The target was a BD-FAE-like domain-containing protein from Psychrobacter: MALGSIALATQSAQALSPLGFVNGITSSGGVGVSKDILYGDEPLQDLDIYYPKPLAQAMKAQSAINNDYPMVVFVHGGSWESGNKDQYAFVGQSLAQAGYVTAVINYRKVPEHVYPDYVNDTAQAIAWSIENAASLHANPSRVAVMGHSAGAFNAVAAVANEDFLAPYGIKPTDIATVIGIAGPYSYDFRKFSSASAFPSDATPDQVMPDRQIKGAQPPYLLLTAEKIKWCIQPMHSK

The starting design was a 68-residue minibinder: MIKIFVIKIDLDAKPDPSFYRAIFRESNDDSPDFDPDLIEVVIKISYFIHKEFGDEDFDEFKRFNKLD

A model of the two together, with the target as the first chain:
């Protein structure tokens, strides 16, 4: 048989993608979005990434990008029994419009999962975000964790006790800041319907993040509502 | 030692978010612990959450936290 299979160059059909989620970027509200990215093995261990518009455009075009965007991991509310990342798309859009790469996460919920499961999920999502920050063109040293309501509890709890992030080699001081919007950080859950979100024999001393502080900590910003005024009070600034 | 900053938001006033940035900067000395631009967007998000979920979310969680 004749030698000389001249290698007929078959046209390579595809440029390599850096990560699968880049191929799923869509435009929404002037920002880019990659939806339903798994950070764990369970269906509710997923997140959506919101990208500043210039970043989303550059990623789609495969053009040069500076890996220097700040990042936020946002945790939704819903009393640990309801709510989802889709209901908080406006948070992801607002943060991305302000120049933050933003992960809006789901977590596992009652009744199948009680404390600390949804806090462990939050820690896992934080770890995923830090590990993937470079691929998202985000700075892993500029990651904030933010939550609303039950999600603020999750955000504060996952960082305040260093044991939650420790399995991932992450210290609380690796987080730039923790931001809580209207969260329940110290209350007697046994007196409320939220009791079902905690083990039946648990006490506030065992589960409340203000009573579980362990290790050196980043700064915290806690927002609450009042109809007549505002104030900024450094409660502990030393 | 842990640094905790509390912002109480006047839901009826809706002040310019840049106002909070300026006040936070004045009270935070020469080495701020937070990105001032993040403060502005967080205040904006907090008002937006109030519009989507109403006063009940803020009032109920105020009781839980006993911040006053």
């Amino acid at each position: 048989m004749a030698l000389g299979s001249i290698a007929l160059a078959t046209q390579s059909a595809q440029a390599l993608s850096p990560l699968g989620f880049v191929n799923g970027i869509t435009s929404s509200g002037g920002v880019g979005v990659s939806k339903d990215i798994l950070y764990g093995d369970e269906p509710l261990q997923d997140l959506d990434i919101y990208y500043p518009k210039p970043l989303a455009q550059a990623m789609k075009a495969q053009s040069a990008i500076n890996n220097d965007y700040p990042m936020v991991v946002f945790v939704h509310g819903g009393s640990w029994e309801s709510g989802n990342k889709d209901q908080y798309a406006f948070v992801g859009q607002s943060l991305a419009q302000a120049g933050y790469v933003t992960a809006v996460i789901n977590y596992r919920k009652v009744p199948e999962h009680v404390y600390p499961d949804y806090v462990n999920d939050t820690a896992q999502a934080i770890a995923w975000s830090i590990e993937n920050a470079a691929s998202l063109h985000a700075n892993p040293s500029r990651v904030a964790v933010m939550g609303h309501s039950a999600g603020a509890f999750n955000a504060v709890a996952a960082v305040a006790n260093e044991d939650f992030l420790a399995p991932y080699g992450i210290k609380p001081t690796d987080i730039a800041t923790v931001i809580g919007i209207a969260g329940p950080y110290s209350y007697d859950f046994r007196k409320f319907s939220s009791a079902s979100a905690f083990p039946s024999d648990a006490t506030p001393d065992q589960v409340m993040p203000d009573r579980q502080i362990k290790g050196a900590q980043p700064p915290y910003l806690l927002l609450t509502a009042e109809k007549i005024k505002w104030c900024i009070q450094p409660m502990h600034s030393k | 030692m842990i640094k905790i900053f509390v912002i109480k938001i006047d839901l009826d006033a809706k002040p310019d978010p840049s106002f909070y940035r300026a006040i936070f900067r004045e009270s935070n000395d020469d080495s701020p612990d937070f990105d001032p631009d993040l403060i502005e967007v967080v205040i904006k998000i907090s008002y937006f959450i109030h519009k989507e979920f109403g006063d009940e979310d803020f009032d109920e969680f105020k009781r839980f936290n006993k911040l006053d």

The binder's strand paired with the target's Tyr220–Glu226 stretch. Its first helix lay against target Trp230 and Ile232, its second covered a largely hydrophobic surface including Phe90, Val91 and Ile179, and its third reached the loops around Ser149 and Pro184. All structures and binding effects here are computed and would need confirming by experiment. Swaps are always in the binder, and the parent sequence means the best design up to that point.

## Mutant 1

Against the parent sequence, Phe61→Ile was predicted to leave binding about the same. From the third helix, isoleucine kept the ring's contacts with target Ser149, Ala182 and Gly183 but lost Pro184. A smaller hydrophobic group apparently sufficed in this pose. The swap was not kept.

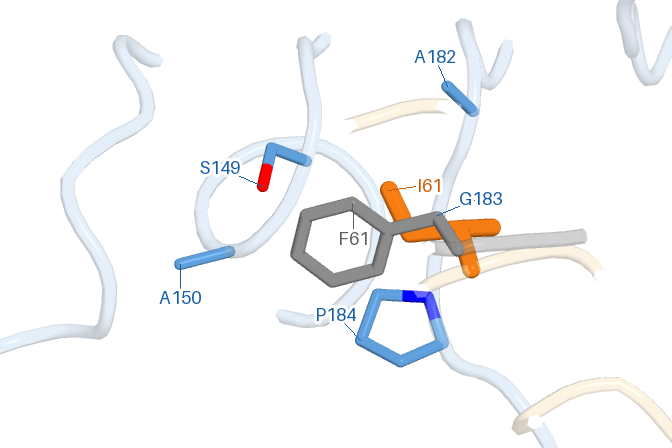
Phe61→Ile near target Ser149, Ala182, Gly183 and Pro184, with the old side chain gray, the new one orange and target residues blue. The close-ups each come from a single predicted structure, whose polar contacts are dashed; only those that persist from model to model count as bonds in the text.

## Mutant 2

Asp57→Glu was expected to raise affinity. The aspartate, in the third helix, had only grazed target His148, whereas glutamate hydrogen-bonded to target Ser149, probably thanks to its extra methylene. This became the parent sequence.

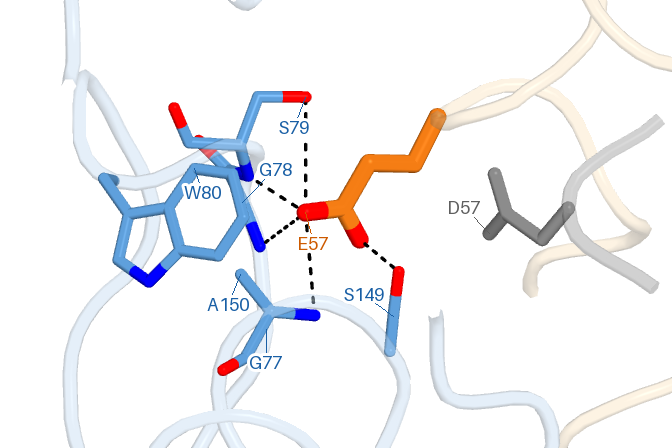
Asp57→Glu near target Trp80, Ser149 and Ala150, with the old binder laid onto the new pose.

## Mutant 3

With Phe5→Ile/Asp37→Lys/Ser46→Ala/His50→Lys, predicted binding deteriorated. Ile5 preserved the strand pairing, and Lys37 gained a hydrogen bond to the backbone of target Ala98, while Ala46 and Lys50 contributed little contact. Binder Leu38 lost its hydrogen bond to target Tyr100, but no single swap could be blamed.

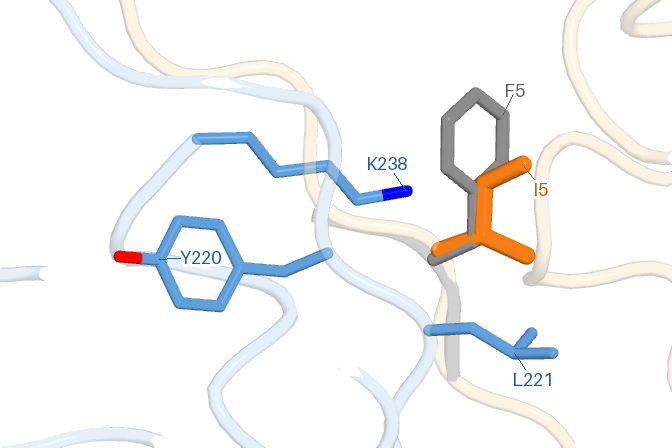
Phe5→Ile beside target Tyr220 and Leu221.

## Mutant 4

Four swaps came together: Ile43→Val/Phe48→Glu/Asp55→Tyr/Lys62→Ser. The predicted outcome was an improvement, with a shifted pose. In the second helix, Val43 remained peripheral, while Glu48 kept the contact with target Phe90 and added a hydrogen bond to Ser94.

Two previously unengaged positions joined the interface: loop residue Tyr55 lay against target Ala225 and Lys227, and Ser62 against Ala182 and Gly183, where a small side chain plausibly fitted better. Binder Leu11 also gained a backbone hydrogen bond to target Glu226. The credit could not be divided, and all four entered the parent sequence.

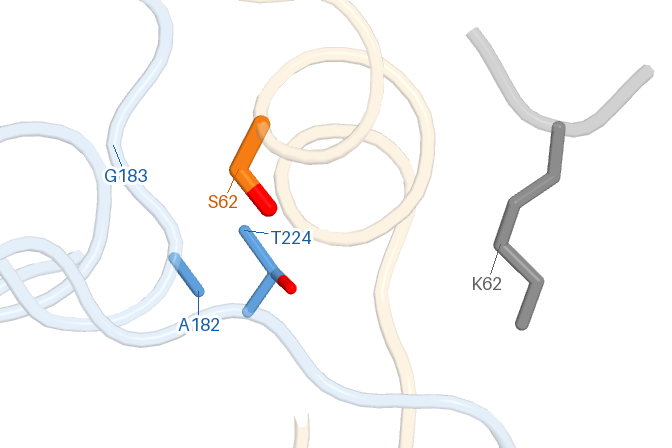
Lys62→Ser near target Ala182, Gly183 and Thr224, with the old binder laid onto the new pose.

## Mutant 5

Compared with the parent sequence, Phe5→Leu/Ile9→Val/Leu38→Ile/Phe61→Glu was predicted to reduce affinity sharply. Both strand positions kept their backbone bonds, but Ile38 lost target Ile179, and Glu61 gave up the ring's packing against target Pro184, Tyr187 and Phe192. A carboxylate probably suited that nonpolar patch poorly, though it was not tested alone.

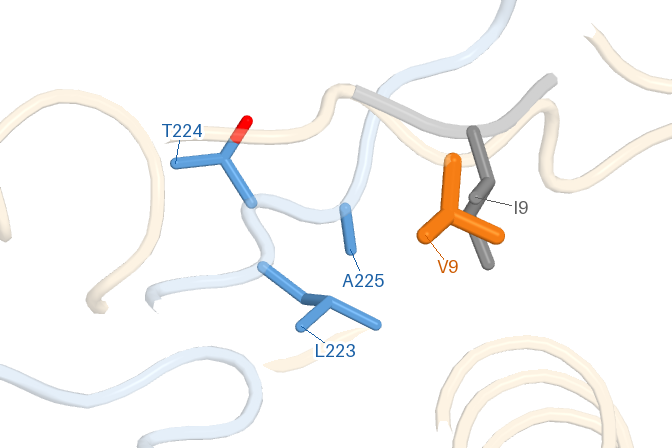
Ile9→Val beside target Leu223, Thr224 and Ala225.

## Mutant 6

Phe24→Leu/Ser27→Pro/Ile49→Met/Glu56→Leu was predicted to make a much poorer binder. Leu24 gained contact with target Leu221, and Met49 traded Val91 for Phe74, Tyr88 and Ile181. Leu56 lost a marginal contact, and Pro27 stayed off the target, though it may have disturbed the first helix. The pose shifted, and binder Phe58 lost target Trp80 and Ser149, so local gains may have cost packing elsewhere.

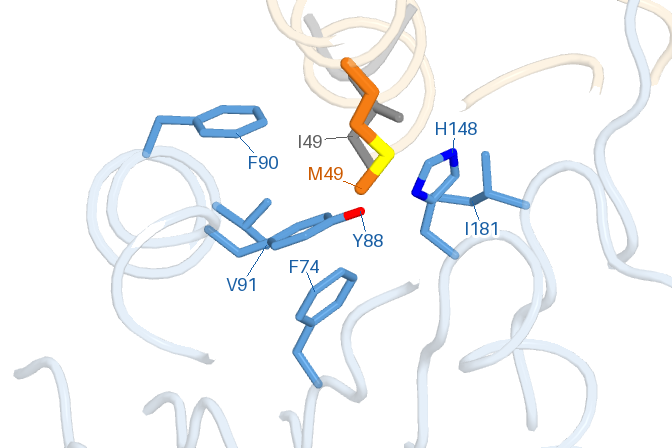
Ile49→Met among target Phe74, Tyr88, Phe90, His148 and Ile181.

## Mutant 7

Phe5→Tyr/Leu11→Gln/Ala13→His/Lys44→Glu was expected to lower affinity greatly. Tyr5 maintained the strand pairing, while His13 and Glu44 made no steady target contact. Just past the strand, Gln11 lost both leucine's packing against target Ala225 and its backbone bond to Glu226. That loss may have contributed, but the whole pose also moved.

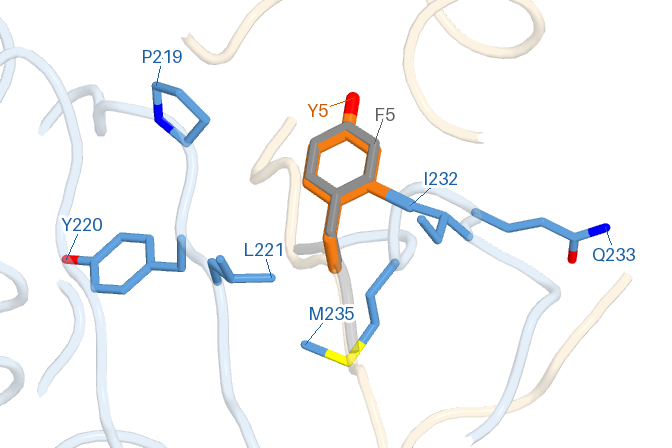
Phe5→Tyr near target Pro219, Tyr220 and Leu221.

## Mutant 8

For Lys8→Pro, predicted binding fell below the parent's. Lysine had rested against target Glu226 and Cys231, whereas proline only brushed Thr224 and Ile228. Binder Leu11 also lost its backbone bond to target Glu226, suggesting that proline's constrained backbone distorted the strand.

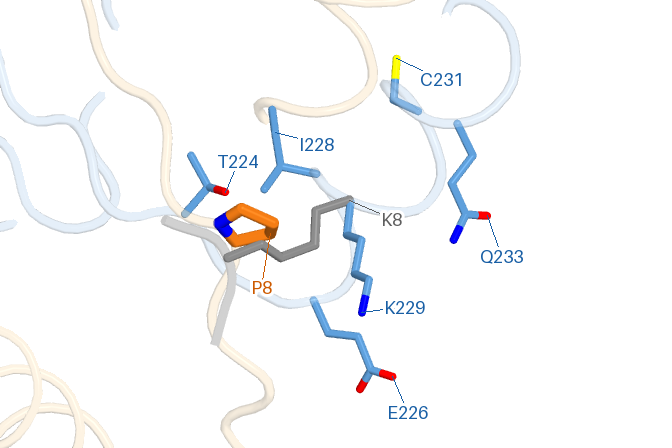
Lys8→Pro near target Thr224, Glu226, Ile228 and Cys231.

## Mutant 9

One swap was made in the third helix: Phe58→His. The predicted result was a decline in binding. Phenylalanine had nestled against target Trp80, Ser149, Ala150 and Pro184; histidine held none of them, and the pose shifted. The smaller, more polar ring was probably a poor substitute in this pocket.

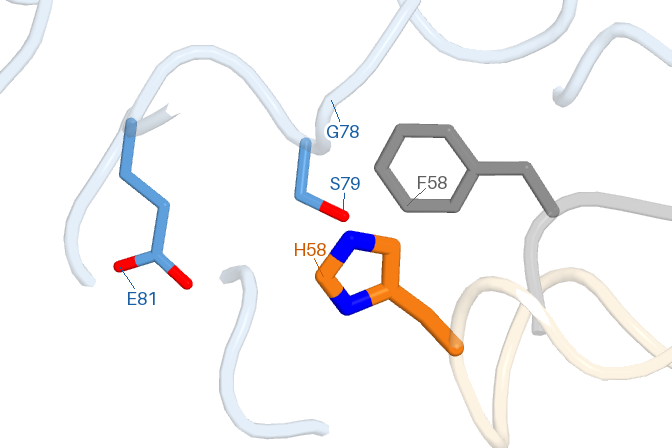
Phe58→His near target Gly78, Ser79 and Glu81, with the old binder laid onto the new pose.

## Mutant 10

Asp12→Glu was predicted to roughly preserve the parent's affinity. This loop residue stayed against target Lys227 but lost its packing and hydrogen bond with Ile228, which therefore seemed dispensable. The parent sequence was retained.

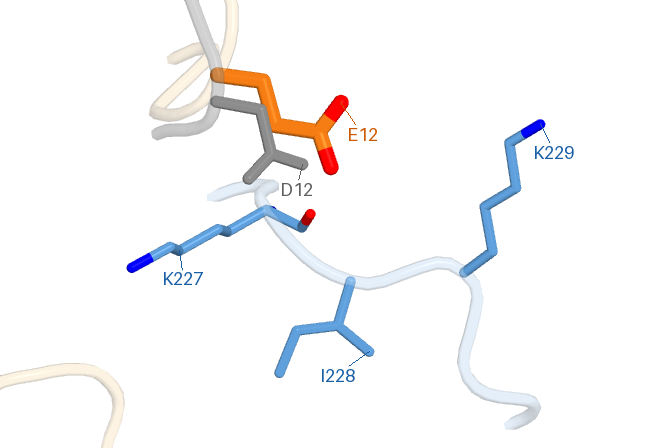
Asp12→Glu beside target Lys227, Ile228 and Lys229.

## Mutant 11

Against the parent sequence, Ile4→Leu/Tyr20→His/Phe61→Trp/Leu67→Ala was predicted to leave a far weaker binder. Leu4 added target Tyr220, His20 lost a faint contact, and Trp61 lost target Phe192 while gaining a backbone bond to Tyr185. Near the binder's C-terminus, Ala67 gave up all of leucine's contacts with target Val156, Asp210, Ile213, Tyr220 and Leu222. Emptying that largely hydrophobic site was a plausible cause, although the other swaps and a shifted pose clouded the attribution.

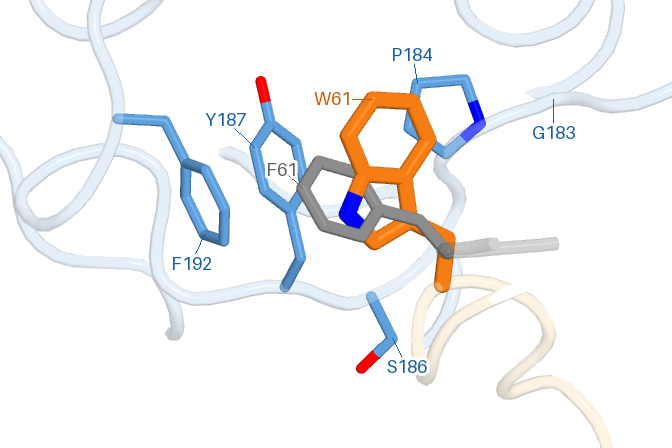
Phe61→Trp near target Pro184, Tyr187 and Phe192.

## Mutant 12

Glu48→Lys/Ile49→His/Phe61→Asp/Arg63→Tyr was expected to lower affinity steeply. Lys48 lost the hydrogen bond to target Ser94, and Asp61 left the target altogether. His49 gained a hydrogen bond to target Tyr88 but lost Val91, while Tyr63 reached Tyr187. The pose shifted and backbone bonds to target Glu226 disappeared; the new contacts apparently could not compensate.

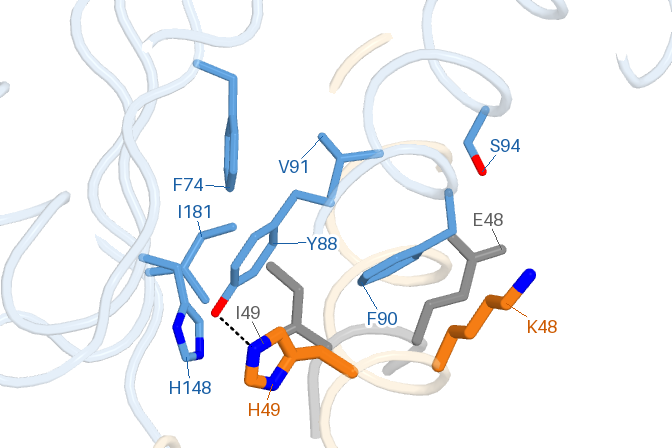
Ile49→His and Glu48→Lys near target Tyr88, Phe90, Val91, Ser94 and His148.

## Mutant 13

With Glu48→Pro, predicted binding deteriorated severely. Glutamate had engaged target Phe90 and Ser94, but this mutant could not be placed on the target with confidence. Proline lacks the amide hydrogen needed within a helix and probably disrupted the second one.

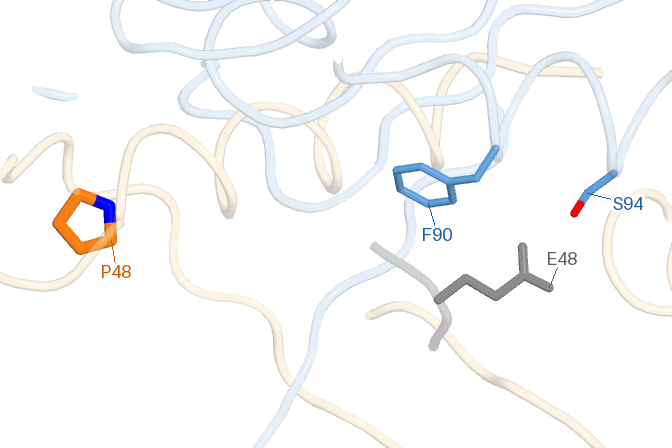
Glu48→Pro near target Phe90 and Ser94, with the mutant laid onto the earlier design's pose.

## Mutant 14

The first helix received one swap: Phe19→Leu. The predicted outcome was essentially no change in binding. Leucine lost the ring's contact with target Trp230, suggesting that this aromatic pairing contributed little. The swap was not carried forward.

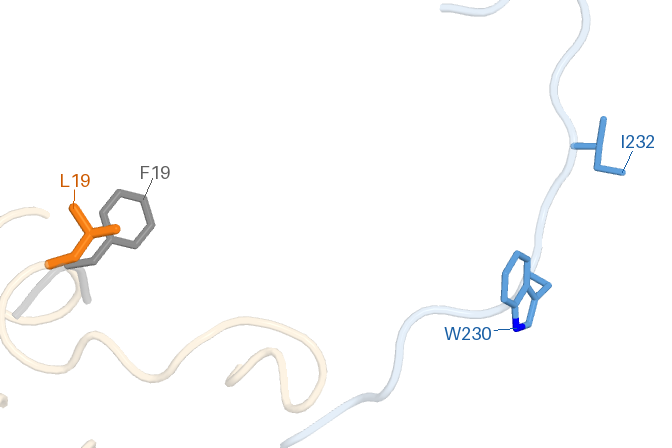
Phe19→Leu near target Trp230 and Ile232.

## Mutant 15

Compared with the parent sequence, Asp10→Trp/Tyr20→Phe/Leu38→Ile/Ser46→Asn was predicted to reduce affinity greatly. In the strand, Asp10 had touched target Lys229 and hydrogen-bonded to the Trp230 backbone; tryptophan lay against Glu226 and Lys227 instead. Phe20 made no steady contact, Ile38 kept its partners, and Asn46 pressed a polar amide against target Ile181 and Leu223. Either the lost bond or that mismatch could have mattered.

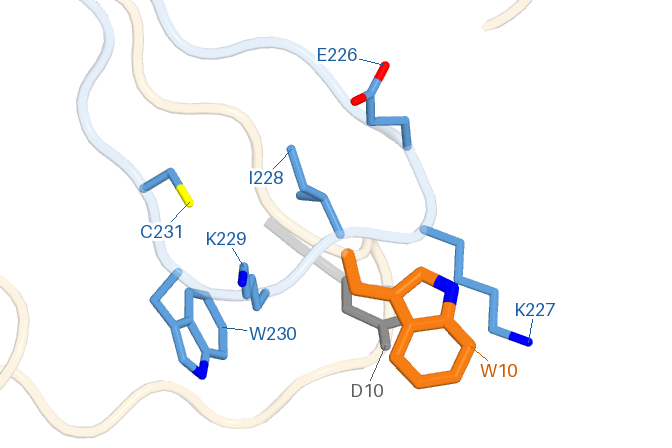
Asp10→Trp beside the target loop from Glu226 to Cys231.

## Mutant 16

Glu52→Leu was predicted to make a poorer binder than the parent. Both side chains met target Phe90 from the second helix, so the local contacts did not explain the result. Elsewhere, binder Leu11 lost its bond to target Glu226, and binder Tyr55 lost Ala225.

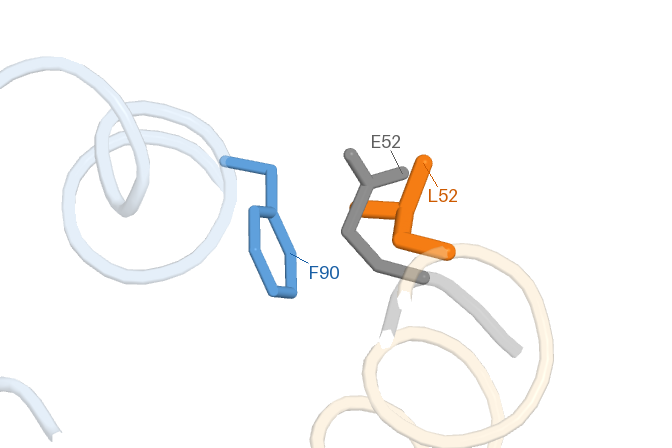
Glu52→Leu beside target Phe90.

## The best design

Mutant 4 was the best overall, carrying Ile43→Val/Phe48→Glu/Asp55→Tyr/Asp57→Glu/Lys62→Ser relative to the start. It was predicted to bind far better than the starting design, with a confidently modelled interface, although Glu57's hydrogen bond to target Ser149 was no longer evident.

Its sequence was: MIKIFVIKIDLDAKPDPSFYRAIFRESNDDSPDFDPDLIEVVVKISYEIHKEFGYEEFDEFSRFNKLD

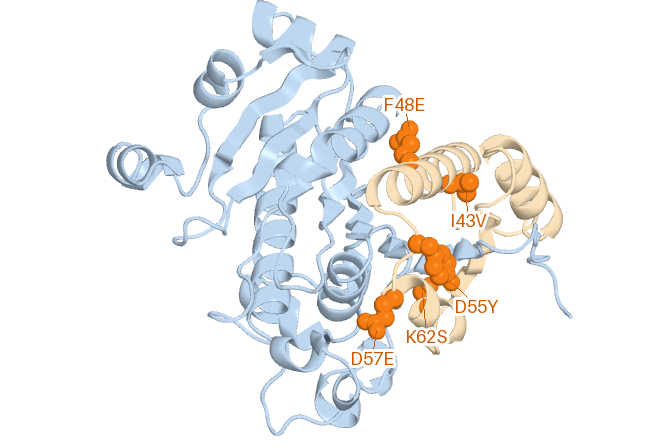
The final complex, with the target pale blue, the binder pale orange and side chains that differ from the start as orange spheres.

## What this target wants

The predictions favored a proline-free binder strand paired with target Tyr220–Glu226, and an unbroken second helix presenting aliphatic side chains at 38, 42, 45 and 49. They favored phenylalanine over histidine at 58, against target Trp80 and Pro184, and glutamate over aspartate at 57.

Evidence from combined swaps was less certain. It supported a hydrophobic residue at binder position 61, leucines at 11 and 67, aspartate at 10, and the set of Val43, Glu48, Tyr55 and Ser62. Binder positions 12 and 19 tolerated conservative changes.

The predictions argued against proline at 8 or 48, leucine at 52 and, tentatively, acids at 61. Added contacts appeared to be of little use when the strand pairing or the third helix's packing suffered.